# Side-chain replacements in a minibinder against an SMI1/KNR4 family protein

The target is an SMI1/KNR4 family protein from Cyanophyceae.

Target sequence: MSRVTELLNQITTWAQQYNSEEWHKVDLAPGLTSEKIQSLCKGKPFALPTEIFELYHWRNGGGSGSLLPYADGLYGEQEFYDLALGLGLGEEWERDYCPGTHLLALFGVEDVYYWTLLPQTRQELAPIYSSDEPDFATASSHYPSLEAMLDQQVAWIKTNWKID

Starting binder, the first baseline: MKKINKKEFFEVVDGYVKSNKQLVMSTKKLVRLLKKESKTEQERRLIAAIMRRIIRIIKRIKYYAEQIQFYLENQ

Every structure and every effect on binding described here is a computer prediction, not a measurement.

## R56D

What happens when R56, on the binder's second helix, becomes aspartate? Predicted affinity is lower. The arginine forms salt bridges with target E77 and E79 and rests against E110. Aspartate puts a negative charge among these acids, so repulsion is a likely cause.

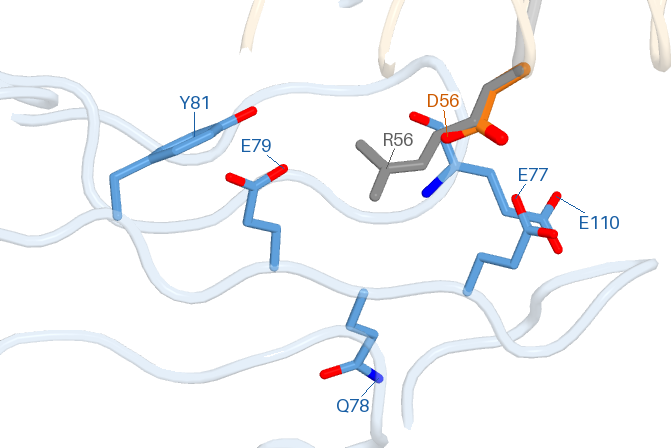
R56D on the baseline pose, with the old side chain gray, the new one orange, and target residues including E77, E79 and E110 blue. Only one of the repeated predictions is pictured each time, with dashes for its possible hydrogen bonds; the text counts only contacts that most of the models share.

## R45V and L46Y

How do R45V and L46Y, neighbors on the second helix, fare together? The calculation disfavors them. Valine cannot keep R45's salt bridge to target D82, and tyrosine may be too bulky where L46 meets the target helix at L85, G88, L89 and E92. Either replacement could be responsible.

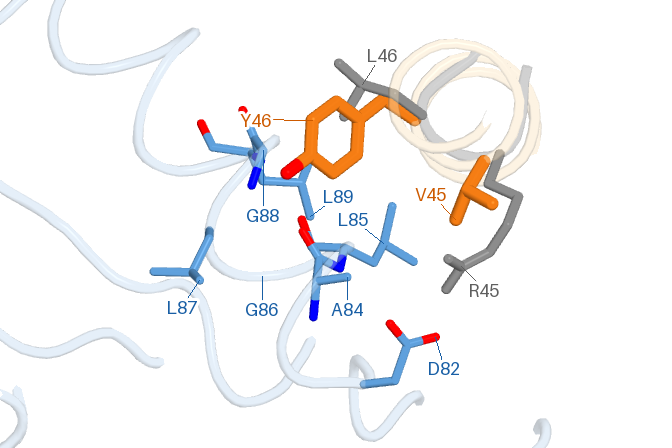
R45V and L46Y on the baseline pose, near target D82, L85, G88 and L89.

## S26K and Q42A

What about S26K on the first helix with Q42A on the second? This variant scores below the baseline. S26 has no stable contact with the target, whereas Q42 touches target A84 and hydrogen-bonds to its backbone. Alanine's side chain cannot make that bond, though the added lysine may also matter.

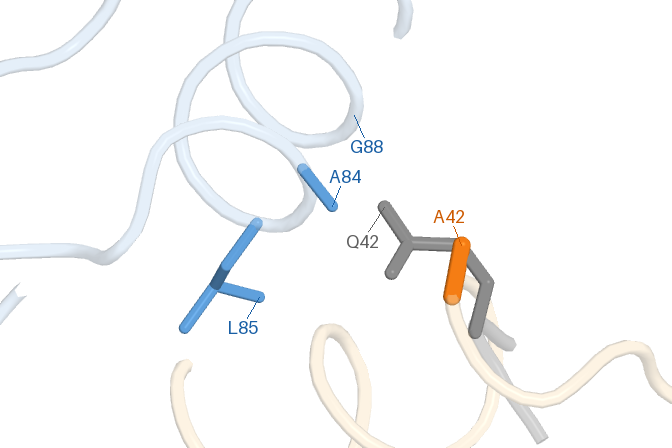
Q42A on the baseline pose, beside target A84, L85 and G88.

## L46Y and R53K

Does pairing L46Y with R53K change things? The pair is predicted to weaken binding. On the second helix, R53 hydrogen-bonds to the target backbone at D111 and D132, leans on Y113 and forms a salt bridge with E133. Lysine keeps the charge but has fewer hydrogen-bond donors. Its effect cannot be separated from the tyrosine's.

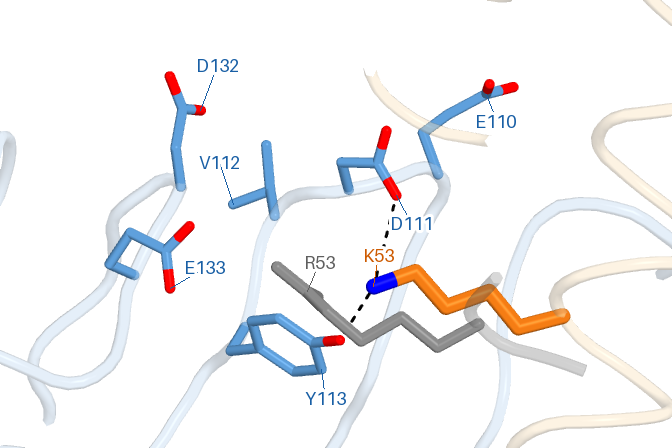
R53K among target D111, Y113, D132 and E133.

## R32N and R45N

What if R32 and R45 both become asparagine? Binding is predicted to diminish. From the first helix, R32 forms salt bridges with target E92 and D96, while R45 pairs with target D82. Short, neutral asparagine presumably gives up that attraction at both sites.

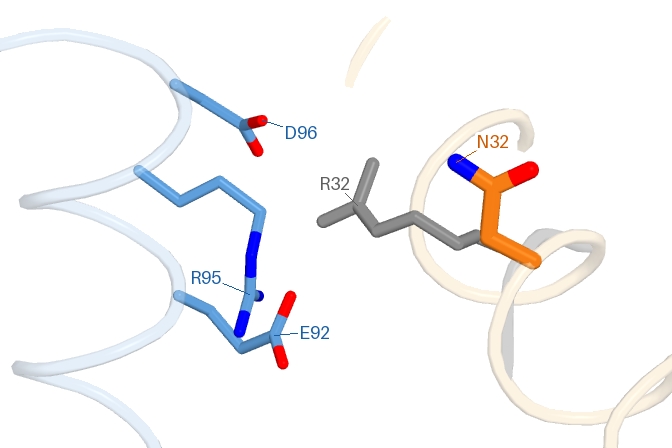
R32N on the baseline pose, facing target E92, R95 and D96.

## L46W

How does tryptophan do in place of L46? It is disfavored by the calculation. Leucine lies against the target helix around G88, where the absence of a side chain lets helices approach closely. A large, rigid ring may obstruct that approach, although no reliable bound structure emerges to confirm it.

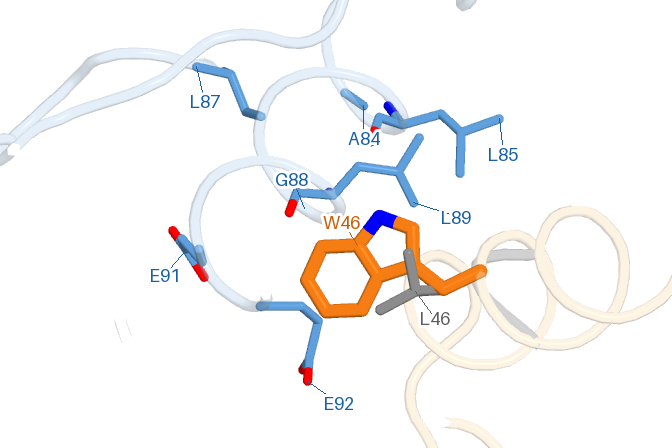
L46W on the baseline pose, against target L85, G88, L89 and E92.

## R32L and R56V

What do R32L and R56V do in combination? They lower the predicted affinity. Hydrocarbon side chains cannot reproduce R32's salt bridges to target E92 and D96, or R56's to target E77 and E79. Both acidic patches would lose a partner, which plausibly accounts for the result.

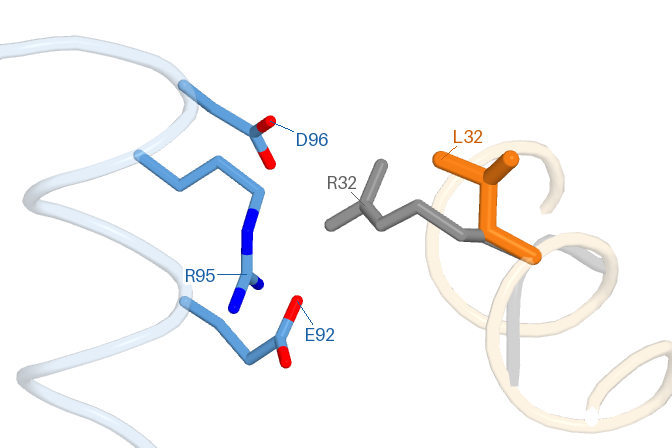
R32L from the paired variant, overlaid on the baseline pose near target E92, R95 and D96.

## L46E

How does binder position 46 respond to glutamate? L46E is predicted to weaken binding. Leucine's nonpolar contacts with target L85 and L89 would fall to a charged group that prefers water. Nearby target E92 may repel it as well.

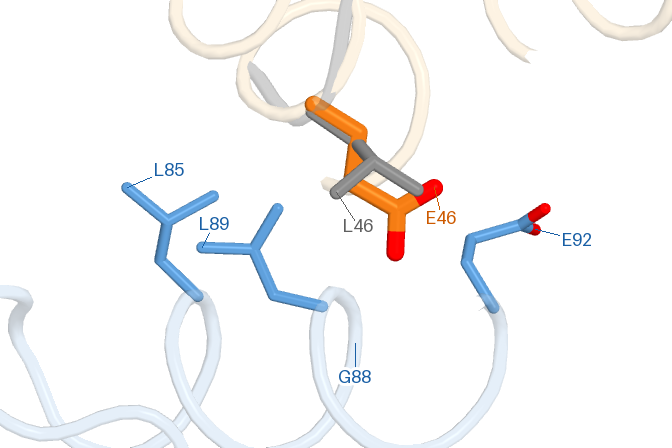
L46E on the baseline pose, beside target L85, G88, L89 and E92.

## R32L

What does R32L do alone? It scores below the baseline. Leucine removes a positive charge that sits close to target R95, but also the salt bridges to target E92 and D96. Those attractions seem to outweigh any repulsion.

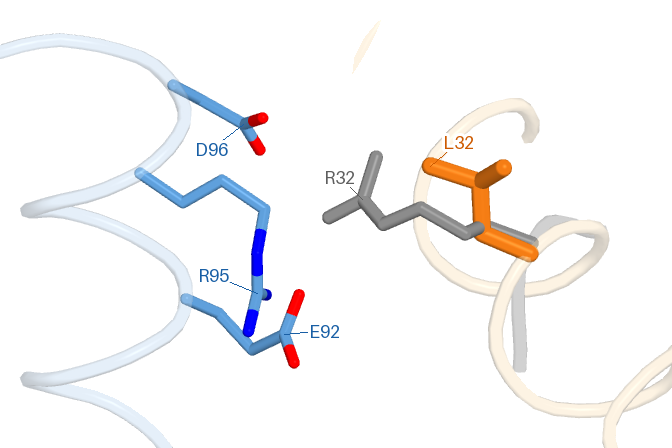
R32L alone on the baseline pose, with target E92, R95 and D96.

## I57Y

What follows when I57, on the second helix, becomes tyrosine? The calculation disfavors the replacement. Isoleucine only grazes target D111, so there is little contact to lose. With the variant's placement uncertain, the contacts do not explain this result.

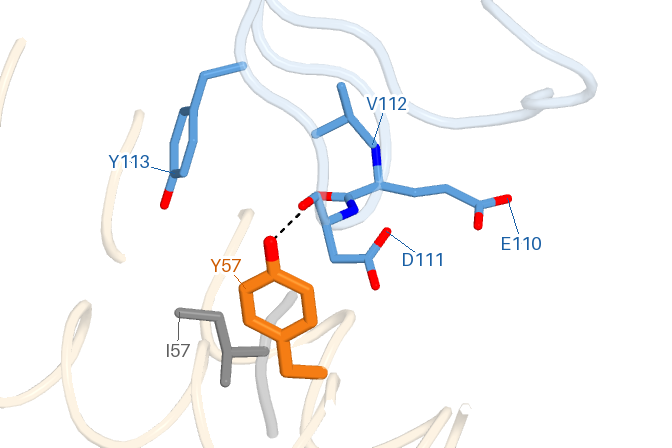
I57Y near target E110, D111, V112 and Y113.

## L33D and K59R

How does L33D on the first helix combine with K59R on the second? Predicted affinity is lower. L33 just brushes target E92, so aspartate would bring like charges together. Arginine could in principle preserve K59's salt bridge to target E77. That makes L33D the likelier cause, but neither is tested alone.

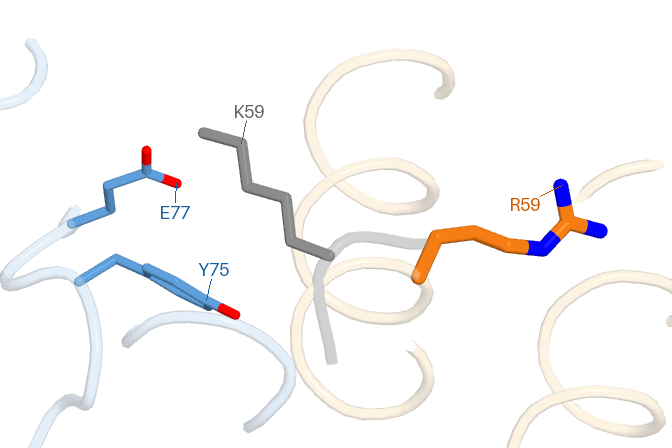
K59R on the baseline pose, next to target Y75 and E77.

## R45H

What is the effect of histidine at binder position 45? R45H is predicted to diminish binding. Histidine is shorter than arginine and mostly uncharged at neutral pH, so it probably cannot sustain the salt bridge to target D82.

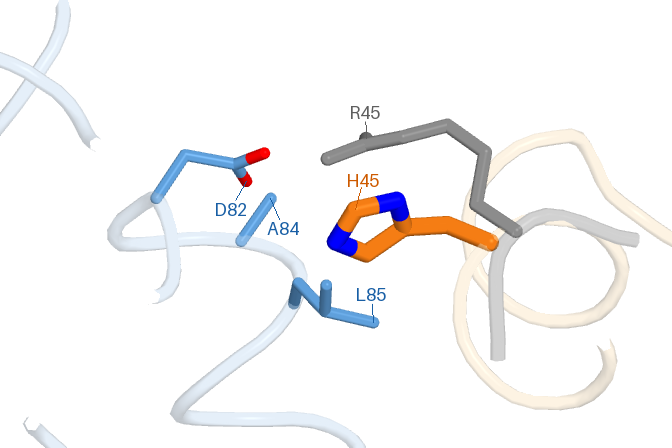
R45H on the baseline pose, near target D82, A84 and L85.

## R60D

What if R60, farther along the second helix, becomes aspartate? The variant scores below the baseline. R60 forms a salt bridge with target D111, in a loop that also carries E110. Reversing the charge likely turns attraction into repulsion.

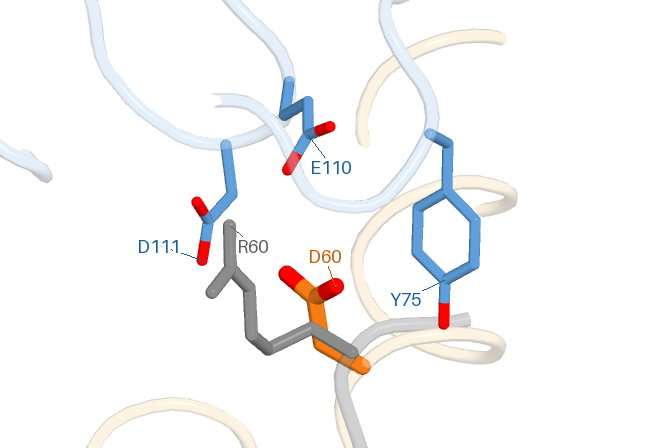
R60D on the baseline pose, facing target Y75, E110 and D111.

## R45M and Y63F

Where do R45M and Y63F leave the design? Together they are predicted to weaken binding. Y63, on the second helix, makes no lasting target contact in the baseline. Methionine offers much of R45's length without its charge, so losing the bridge to target D82 would fit all the replacements at 45, though Y63F may contribute.

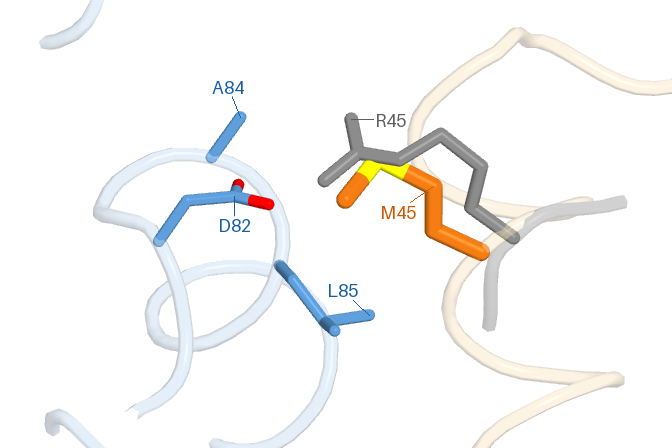
R45M on the baseline pose, beside target D82, A84 and L85.

## R53M

What happens with methionine in place of R53? R53M is predicted to boost binding greatly, and this variant becomes the baseline. Arginine's hydrogen bonds to the target backbone and its salt bridge to target E133 disappear. Methionine keeps the contact with target Y113 and also reaches L89 and W93. A flexible, nonpolar side chain probably suits this hydrophobic patch better than a charge that is costly to bury.

Elsewhere, binder A49 now meets target L89, and binder R56 meets target D111. Binder Q22 stops resting against target D132, and R32 loses its bridge to target D96.

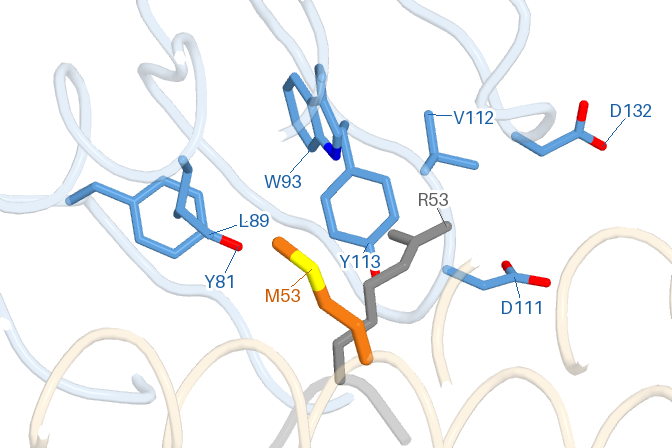
R53M among target L89, W93, D111 and Y113.

## K29T and L46D

With M53 in place, how do K29T and L46D fare? Predicted affinity is far lower. On the first helix, K29 lies along target E92 and pairs with D96, a salt bridge threonine cannot make. Aspartate at 46 would put a charge against nonpolar target L85 and L89. Both replacements are plausible causes.

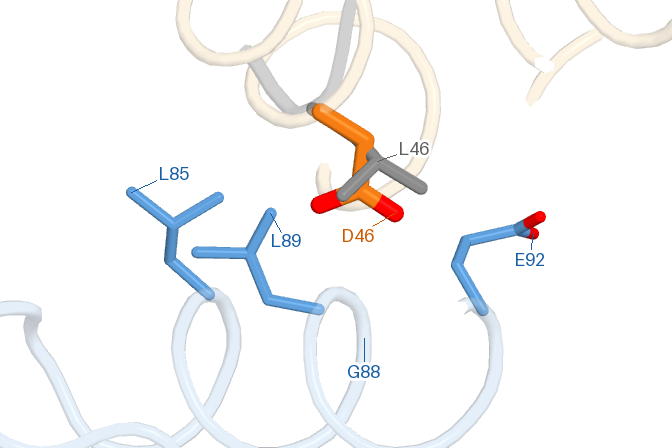
L46D on the baseline pose, near target L85, G88, L89 and E92.

## S19K and L46I

What comes of combining S19K with L46I? The calculation strongly favors the pair, and both are carried forward with M53 as the new baseline. On the first helix, S19 has no steady partner, but lysine reaches target D111 and D132 to form salt bridges. It also lies against D111 and hydrogen-bonds to its backbone. Isoleucine at 46 sits on target G88, where the baseline's leucine touches L85 and L89.

The binder also shifts. Its L33 and I50 settle against target E92 and L89 respectively, and R32 regains its bridge to target D96. Meanwhile, M53 leaves target L89 and W93, and Q42 no longer rests on target A84. A new charge beside acidic loops and a reshaped helix contact could each help, so neither replacement can take sole credit.

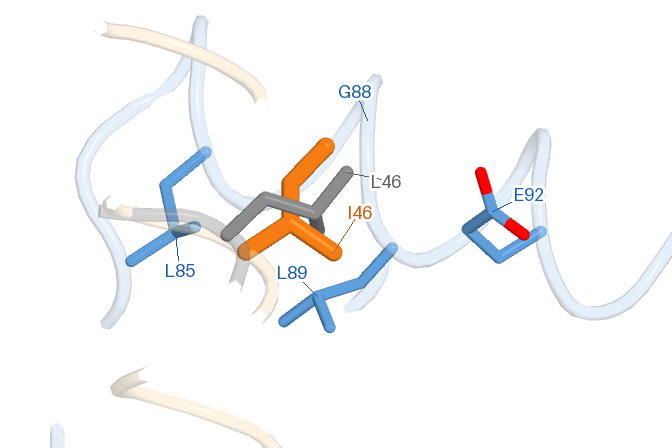
L46I beside target L85, G88, L89 and E92.

## K28H

What does K28H, on the first helix, do? Predicted affinity is essentially unchanged, and the baseline keeps K28. Neither lysine nor histidine makes a consistent target contact here, which may be why. Binder I50 picks up a contact with target W93, without evident benefit.

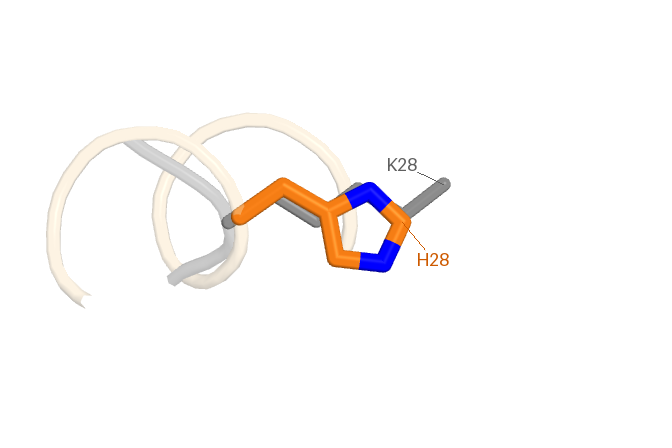
K28H, with no target residue close enough to be drawn.

## What this target wants from a binder

The best design of the series carries S19K, L46I and R53M. It scores far above the start, and its interface is predicted with confidence.

Final sequence: MKKINKKEFFEVVDGYVKKNKQLVMSTKKLVRLLKKESKTEQERRIIAAIMRMIIRIIKRIKYYAEQIQFYLENQ

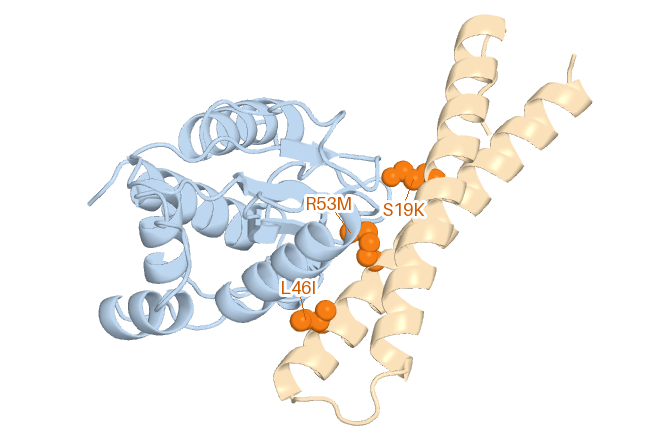
The final complex, with the target pale blue, the binder pale orange, and the side chains from S19K, L46I and R53M as orange spheres.

The predictions favor long, positively charged side chains facing the target's acids. On the binder's first helix, K19 pairs with target D111 and D132, while K29 and R32 pair with target D96. On the second, R45 meets target D82, R52 and R56 meet target E79, K59 meets target E77, and R60 meets target E110 and D111. Single replacements support arginine most directly at 32, 45, 56 and 60.

Between these charges, the predictions favor modestly sized nonpolar residues. Binder I46, A49 and I50 cover target L85, G88 and L89, and M53 ends up against target D111, V112 and Y113. Position 53 is the exception to the preference for positive charge, since methionine scores far above arginine despite giving up its polar bonds.

The calculations argue against neutralizing or reversing the charges that face the acidic patches, placing an acid or a large aromatic ring at 46, and putting tyrosine at 57.